Designing a nanobody against a Desulfatiglans receiver domain

A protein surface made of helices and loops poses a mixed chemical problem. Its hydrophobic side chains favor burial, while its charges and exposed backbone give up water at a cost unless they find new polar partners. A binder has to meet both demands with one shape. Here the target is a putative response regulator receiver domain protein from Desulfatiglans, and the binder is a nanobody.

Target sequence: MGEHPSVKVLIVEKSAEISQTLKSILEKRGFDISMEPGAEKGLQLLKEGGVALAFAGSTEEGIPTLELMRKIVMQSPMTSLILISELGNEELHEKAEGYGILGNIRPQAPTDGLDELIDTFDNIHKTLRTRK

Starting nanobody: QVQLQESGGGLVQPGGSLRLSCAASGSTFKINKEGWYRQAPGKQREQVATILVVGLTFYADSVKGRFTISRDNAKNTVYLQMNSLKPEDTAVYYCNARFKEGWPNPHFSWGQGTQVTVSS

Backbone model:
Amino acid sequence: MGEHPSVKVLIVEKSAEISQTLKSILEKRGFDISMEPGAEKGLQLLKEGGVALAFAGSTEEGIPTLELMRKIVMQSPMTSLILISELGNEELHEKAEGYGILGNIRPQAPTDGLDELIDTFDNIHKTLRTRK
Amino acid sequence: QVQLQESGGGLVQPGGSLRLSCAASGSTFKINKEGWYRQAPGKQREQVATILVVGLTFYADSVKGRFTISRDNAKNTVYLQMNSLKPEDTAVYYCNARFKEGWPNPHFSWGQGTQVTVSS
């Protein structure tokens, strides 16, 4: 029983393989994880509040990842956002970075760079839970 | 490296106003997001206001209608206009800037903080 509530993370991604991989790593770091394969339910959960960090990738509806990104930022601007996409760094620079997202991970290697992004999130929010 | 310098804090009475400034120096990197955060004694740091390079602004519910974030690109400075101040606004206020370069590990900087005290 902890004296601090777990930080809530939402994974909006239709691939169970990717979602389960992310969930496993994030739980080890002390996060409370929800997974939604659909964009509409994911956005509804974000609207309810309390989600500090979200991952946004491919969805059952097939909404383009940048469109989902814009919806999340406009609806829940205080939630930190990591994209799960194959977008190249130039396209991310041109189309995503201006929305203030935290970063991007690759669907084919979702753990590459993940620890650094989580560390950046923790530094922004000044938590100690990543020190394990 | 980018250095951020906050100024404009101080002691004010409830209902008063302050304008905080955050001047950035020492970098040619483009900033993609700037924000003001605050931390009261014994509490976690909270995001207060955010301005995106695309022009969107966002505020915590506790400050909406009272605080305004703005940017002067010519001076490389971000402001937080704080009106109708309340005792619960008492905190150290920090600015934060995040840069376009360094994906997937974007660079960022924090200022040193400026104290705002609202006391009757």
């Amino acid at each position: 029983m902890g004296e601090h509530p777990s930080v809530k993370v939402l994974i909006v991604e239709k691939s169970a393989e990717i979602s389960q991989t992310l969930k496993s790593i994030l739980e080890k770091r002390g996060f409370d994880i929800s997974m939604e394969p659909g964009a509409e339910k994911g956005l509804q959960l974000l609207k309810e509040g309390g989600v500090a960090l979200a991952f946004a990738g491919s969805t059952e509806e097939g909404i383009p990842t940048l469109e989902l990104m814009r919806k999340i930022v406009m609806q829940s601007p205080m939630t930190s956002l990591i994209l799960i996409s194959e977008l190249g760094n130039e396209e991310l620079h041109e189309k995503a970075e201006g929305y203030g997202i935290l970063g991007n991970i690759r669907p084919q290697a979702p753990t590459d760079g993940l620890d650094e992004l989580i560390d950046t999130f923790d530094n922004i929010h000044k938590t100690l839970r990543t020190r394990k | 490296q980018v250095q951020l310098q906050e100024s404009g804090g101080g002691l004010v009475q409830p209902g008063g106003s302050l304008r905080l400034s955050c001047a950035a120096s020492g970098s040619t990197f483009k900033i993609n997001k700037e924000g003001w955060y605050r931390q009261a004694p014994g509490k976690q740091r909270e995001q207060v206001a955010t301005i995106l390079v695309v022009g969107l602004t966002f505020y915590a519910d506790s400050v909406k209608g009272r605080f305004t974030i703005s940017r002067d690109n010519a001076k490389n400075t971000v402001y937080l206009q704080m009106n109708s101040l309340k005792p619960e606004d008492t905190a150290v206020y920090y600015c934060n800037a995040r840069f376009k370069e360094g994906w997937p590990n974007p660079h960022f900087s924090w200022g040193q903080g400026t104290q705002v005290t609202v006391s009757s």

All structures and binding outcomes here come from a predictive model, and none is measured. Residues are numbered sequentially along each chain, without an antibody numbering scheme. Each mutant is made from and compared with the baseline, the best design so far. At first this is the starting nanobody, which the model cannot place reliably on the target.

The first mutant is Leu52Pro + Val54Pro + Pro104Asp, with two edits in the binding loop CDR2 and one in CDR3. The old residues have no dependable contacts. Predicted binding is reduced, and the placement stays uncertain. Proline restricts the backbone, so both loops may change shape, but no contacts are available to support that explanation.

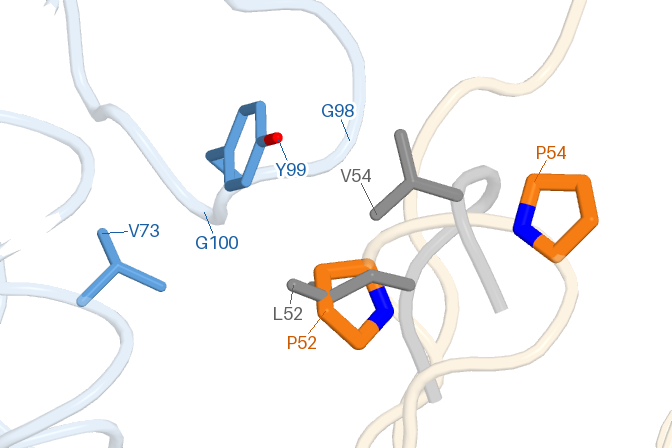
Leu52Pro and Val54Pro are shown near target Val73, Gly98, Tyr99 and Gly100, with old side chains gray, new ones orange and target residues blue. Here and below, any dashes link polar atoms that lie close in one sampled model; the text goes by what most predictions agree on, which may be fewer bonds.

Leu52Trp + Trp103Asn + Phe108Gln enlarges a CDR2 side chain and replaces two CDR3 aromatics with amides, again with no known contacts beforehand. This mutant ranks worse. No clear pose emerges, though losing two rings plausibly leaves less hydrophobic surface to bury.

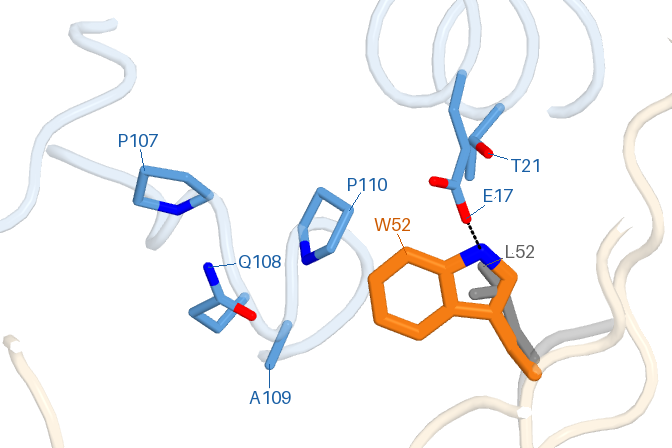
Leu52Trp is shown near target Glu17, Thr21 and Pro107 to Pro110, with the old binder laid onto the new pose.

Leu52Trp + Leu56His + Phe58Arg changes three CDR2 residues of the same unplaced baseline. By the model, it is less likely to bind. Its position remains unresolved, so a cost from making the loop more polar is only a guess.

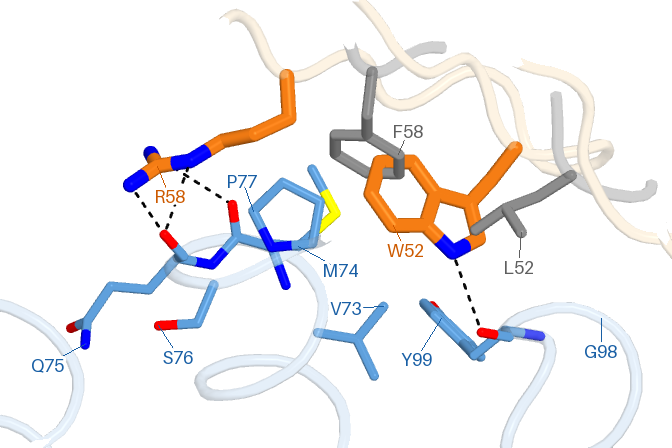
Leu52Trp and Phe58Arg are shown with target Val73 to Pro77, Gly98 and Tyr99.

Asn32Glu + Arg98Phe + Lys100Arg puts an acid in CDR1 and changes two basic residues in CDR3, none with established contacts. Computed binding goes up sharply, and this becomes the baseline. The nanobody now has a defined pose on a target loop. Its Glu32 lies against target Glu97 and hydrogen-bonds to the backbone of Gly98 and Gly100. Binder Phe98 covers target Gly100 and Leu102, while binder Arg100 hydrogen-bonds to the backbone of target Ile101. Glycines leave the main chain accessible, which probably suits both polar partners and a flat ring. No single edit can take the credit.

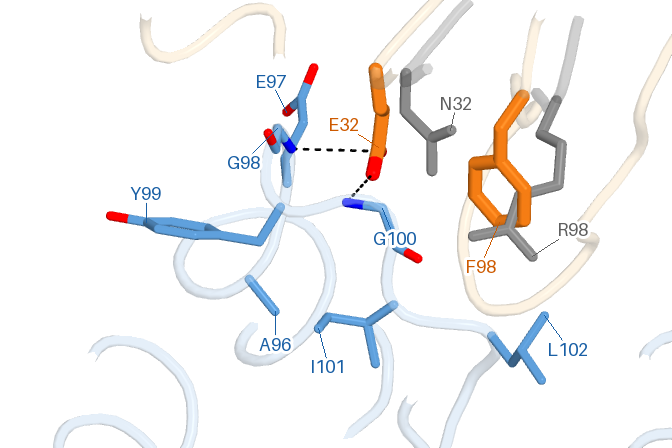
Asn32Glu and Arg98Phe are shown along target Ala96 to Leu102.

Gly102Arg adds a long, charged side chain to CDR3, where the glycine only grazes target His93. Predicted binding is essentially unchanged, and the baseline stays. The arginine finds no lasting partner and probably remains in solvent.

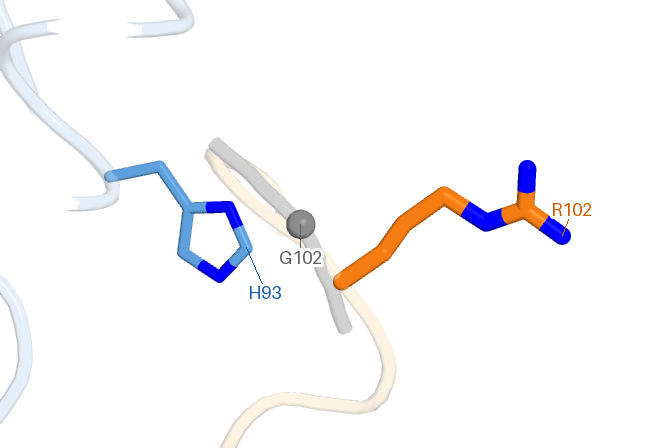
Gly102Arg is shown with target His93.

Phe98Leu replaces the CDR3 ring that covers target Gly100 and Leu102. It ranks about the same and is not kept. Leucine retains Gly100 but loses Leu102, and binder Trp110 stops packing against target Thr127. A smaller hydrophobic side chain apparently suffices here.

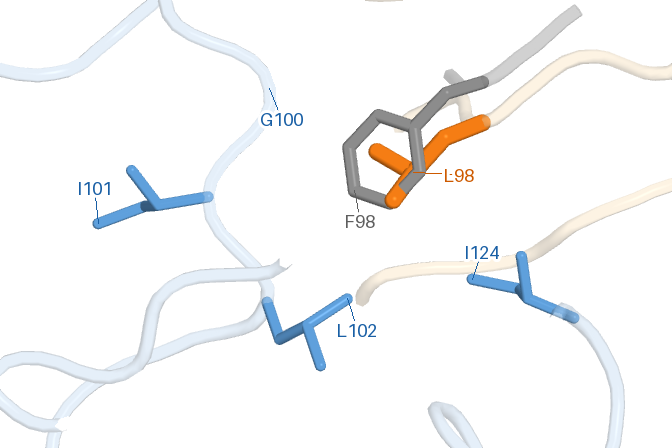
Phe98Leu is shown with target Gly100, Ile101, Leu102 and Ile124.

Phe108Leu makes the same substitution at a CDR3 position resting on target Ile124. The edit is expected to enhance affinity and joins the baseline. Leucine keeps that contact, while in the binder's framework Tyr37 reaches target Met78 and Trp110 gains a hydrogen bond to target Thr127. The smaller side chain may let neighboring residues settle closer.

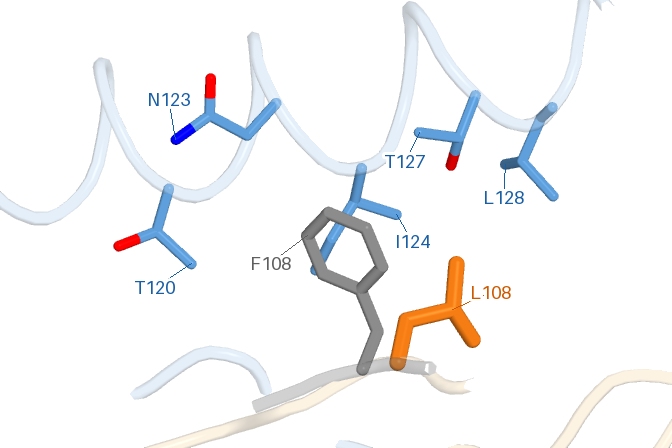
Phe108Leu is shown with target Thr120, Asn123, Ile124, Thr127 and Leu128.

Phe58Leu + Pro104Ile changes a CDR2 ring lying against target Pro77 and Met78, and a CDR3 proline that brushes target Leu102 and Gly103. Computed binding goes down steeply. Leu58 keeps only Pro77, Ile104 makes no stable contact, and binder Trp103 loses both its packing against target Gly103 and its hydrogen bond to target Asn104. The proline may hold CDR3 in a shape that positions Trp103, although either edit could cause the decline.

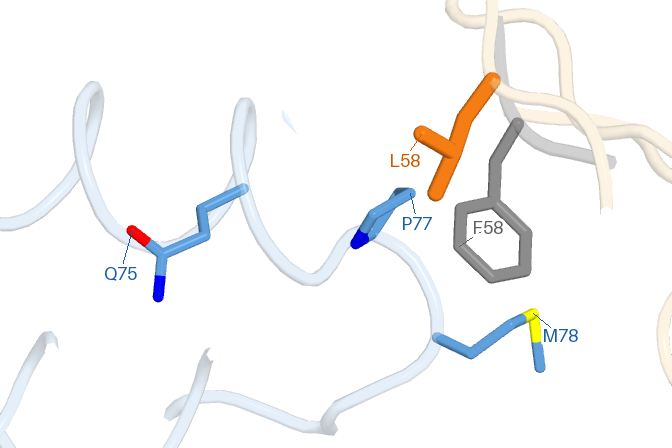
Phe58Leu is shown with target Gln75, Pro77 and Met78.

Phe98Asn puts a small amide in place of the ring over target Gly100 and Leu102. This mutant ranks far worse. Asparagine only skims target Gly100 and Ile124, and the losses spread: binder Tyr37 leaves target Leu128, and binder Arg45 and Trp103 lose hydrogen bonds to target Thr127 and Asn104, respectively. Since leucine is tolerated, the position seems to need hydrophobic bulk more than aromaticity.

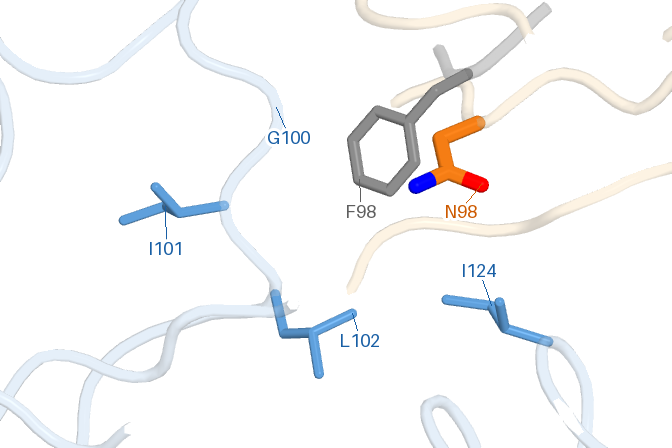
Phe98Asn is shown with target Gly100, Ile101, Leu102 and Ile124.

Phe58Ile + Phe98Ile replaces two rings, one on target Pro77 and Met78, the other on target Gly100 and Leu102. The pair is expected to reduce affinity. Ile58 loses Met78, and Ile98 keeps only a faint contact with Gly100. Isoleucine branches close to the backbone and may fit position 98 less well than leucine, but the loss at 58 could also explain the result.

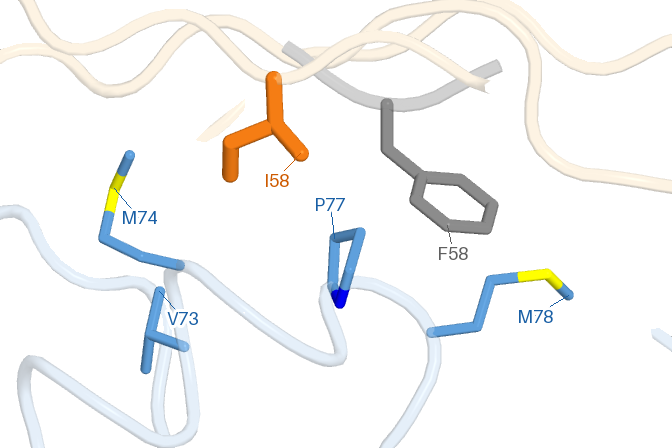
Phe58Ile is shown with target Val73, Met74, Pro77 and Met78.

Lys30Arg + Leu56Ile alters a CDR1 lysine that just reaches target Glu97 and a CDR2 leucine on target Val73 and Met74. Predicted binding is improved, and both edits enter the baseline. Arg30 packs against Glu97 and forms a salt bridge with it. Ile56 adds target Pro77 to the leucine's contacts, although binder Tyr37 loses target Met78. Charge pairing, fuller hydrophobic coverage or both may account for the gain.

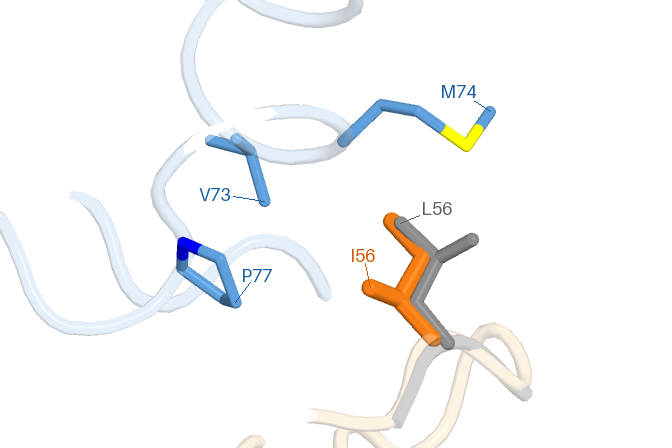
Leu56Ile is shown with target Val73, Met74 and Pro77.

Pro106Val replaces a CDR3 proline that sits against target Leu102. The model finds this mutant less likely to bind. Valine still touches Leu102, but binder Phe98 shifts from target Gly100 to Ile124 as binder Lys33 moves onto Gly100. Binder Arg45 and Trp103 each lose a hydrogen bond, and binder Glu32 approaches the like charge of target Glu97. Proline's rigidity probably matters beyond its own contact.

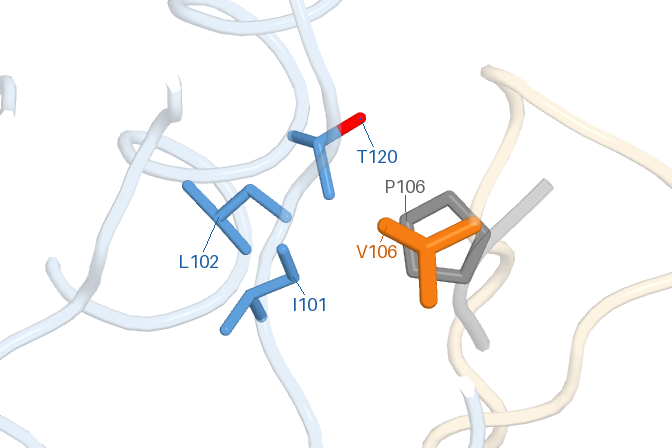
Pro106Val is shown with target Ile101, Leu102 and Thr120.

Lys33Gln + Arg100Glu + Pro106Asn spans CDR1 and CDR3. The lysine lightly touches target Pro77 and Gly100, the arginine bonds to the backbone of target Ile101, and the proline meets target Leu102. Predicted binding is greatly reduced. New hydrogen bonds do form, from binder Glu100, Asn106 and Val54 to target His93, Leu102 and Gly98, respectively. However, those to target Ile101 and Asn104 and the backbone pairing with Arg129 disappear. A looser CDR3 and a more negative binder near target Glu97 may outweigh the new bonds.

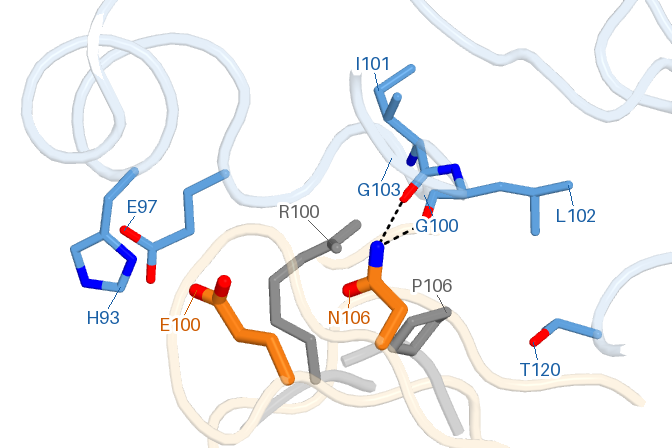
Pro106Asn and Arg100Glu are shown with target His93, Glu97, Gly100 to Gly103 and Thr120.

His107Gly removes a CDR3 side chain that has no persistent contact with the target. Computed binding goes down. Glycine makes no contact either, yet binder Tyr37 and Trp103 lose packing against target Leu128 and Gly103, and binder Arg45 loses its backbone bond to target Arg129. Binder Glu32 again nears target Glu97. Added flexibility may unsettle the loop and its neighbors.

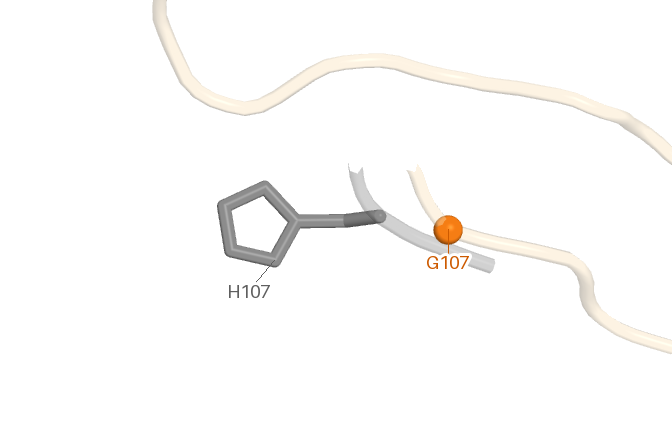
His107Gly is shown with no target residue close enough to draw.

Val54Asn + Phe58Trp + Asn96Val changes a CDR2 valine on target Gly98 and Tyr99, the ring on target Pro77 and Met78, and a CDR3 asparagine that grazes target Leu128. It ranks worse. Asn54 only brushes Tyr99, Trp58 keeps Pro77 alone, and Val96 has no steady partner. Binder Lys33 and Thr50 pick up target Met78 and Pro77, but binder Leu52 and Ile56 lose target Tyr99 and Val73. Disrupted hydrophobic packing across CDR2 is a plausible cause.

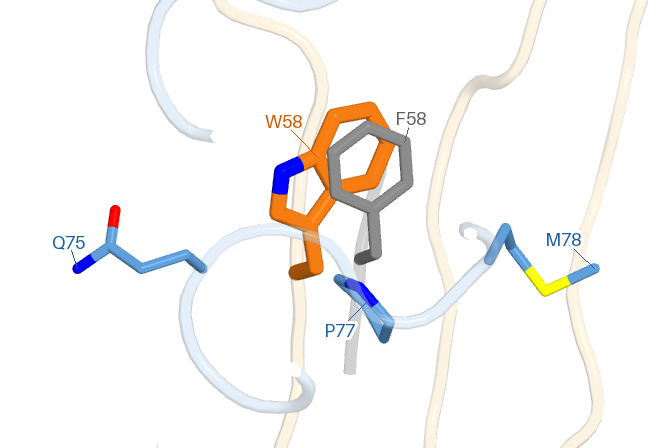
Phe58Trp is shown with target Gln75, Pro77 and Met78.

The best design overall is Lys30Arg + Asn32Glu + Leu56Ile + Arg98Phe + Lys100Arg + Phe108Leu. It ranks far better than the start and has a confidently predicted interface.

Final nanobody: QVQLQESGGGLVQPGGSLRLSCAASGSTFRIEKEGWYRQAPGKQREQVATILVVGITFYADSVKGRFTISRDNAKNTVYLQMNSLKPEDTAVYYCNAFFREGWPNPHLSWGQGTQVTVSS

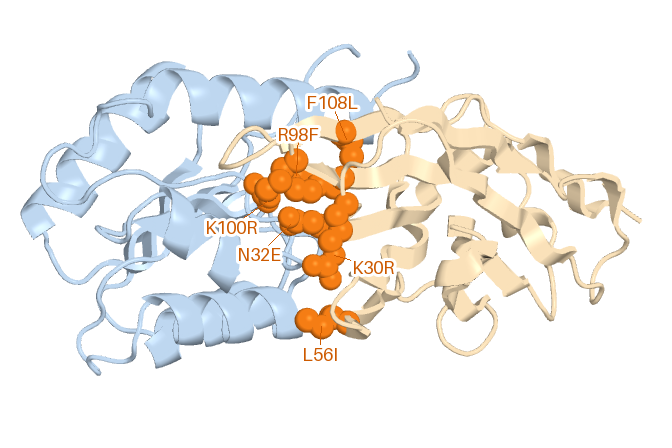
The final complex is shown with the target pale blue, the binder pale orange and the side chains that differ from the start as orange spheres.

The predictions favor a binder that pairs with the exposed backbone of the target's Glu97 to Asn104 loop and covers the hydrophobic patches beside it. On the binder, that means Glu32 and Arg100 for backbone hydrogen bonds, Arg30 for the salt bridge, and phenylalanine or leucine at 98. Binder Trp103 spreads across target Asn89, Leu92, His93 and Ala96 and bonds to Asn104.

On one flank, the model favors a hydrophobic CDR2, with Leu52 and Val54 on target Tyr99, and Ile56 and Phe58 over target Val73, Met74, Pro77 and Met78. Leucine, isoleucine and tryptophan at 58 all lose Met78, though each is tested only alongside other edits. On the other flank, leucine is preferred to phenylalanine at binder position 108, and framework residues Tyr37, Arg45 and Trp110 engage the target around Thr127 and Leu128.

The predictions argue against a small polar residue at binder position 98 and against edits likely to loosen CDR3 at Pro106 or His107, even when the edited residue keeps its contact or has none to lose.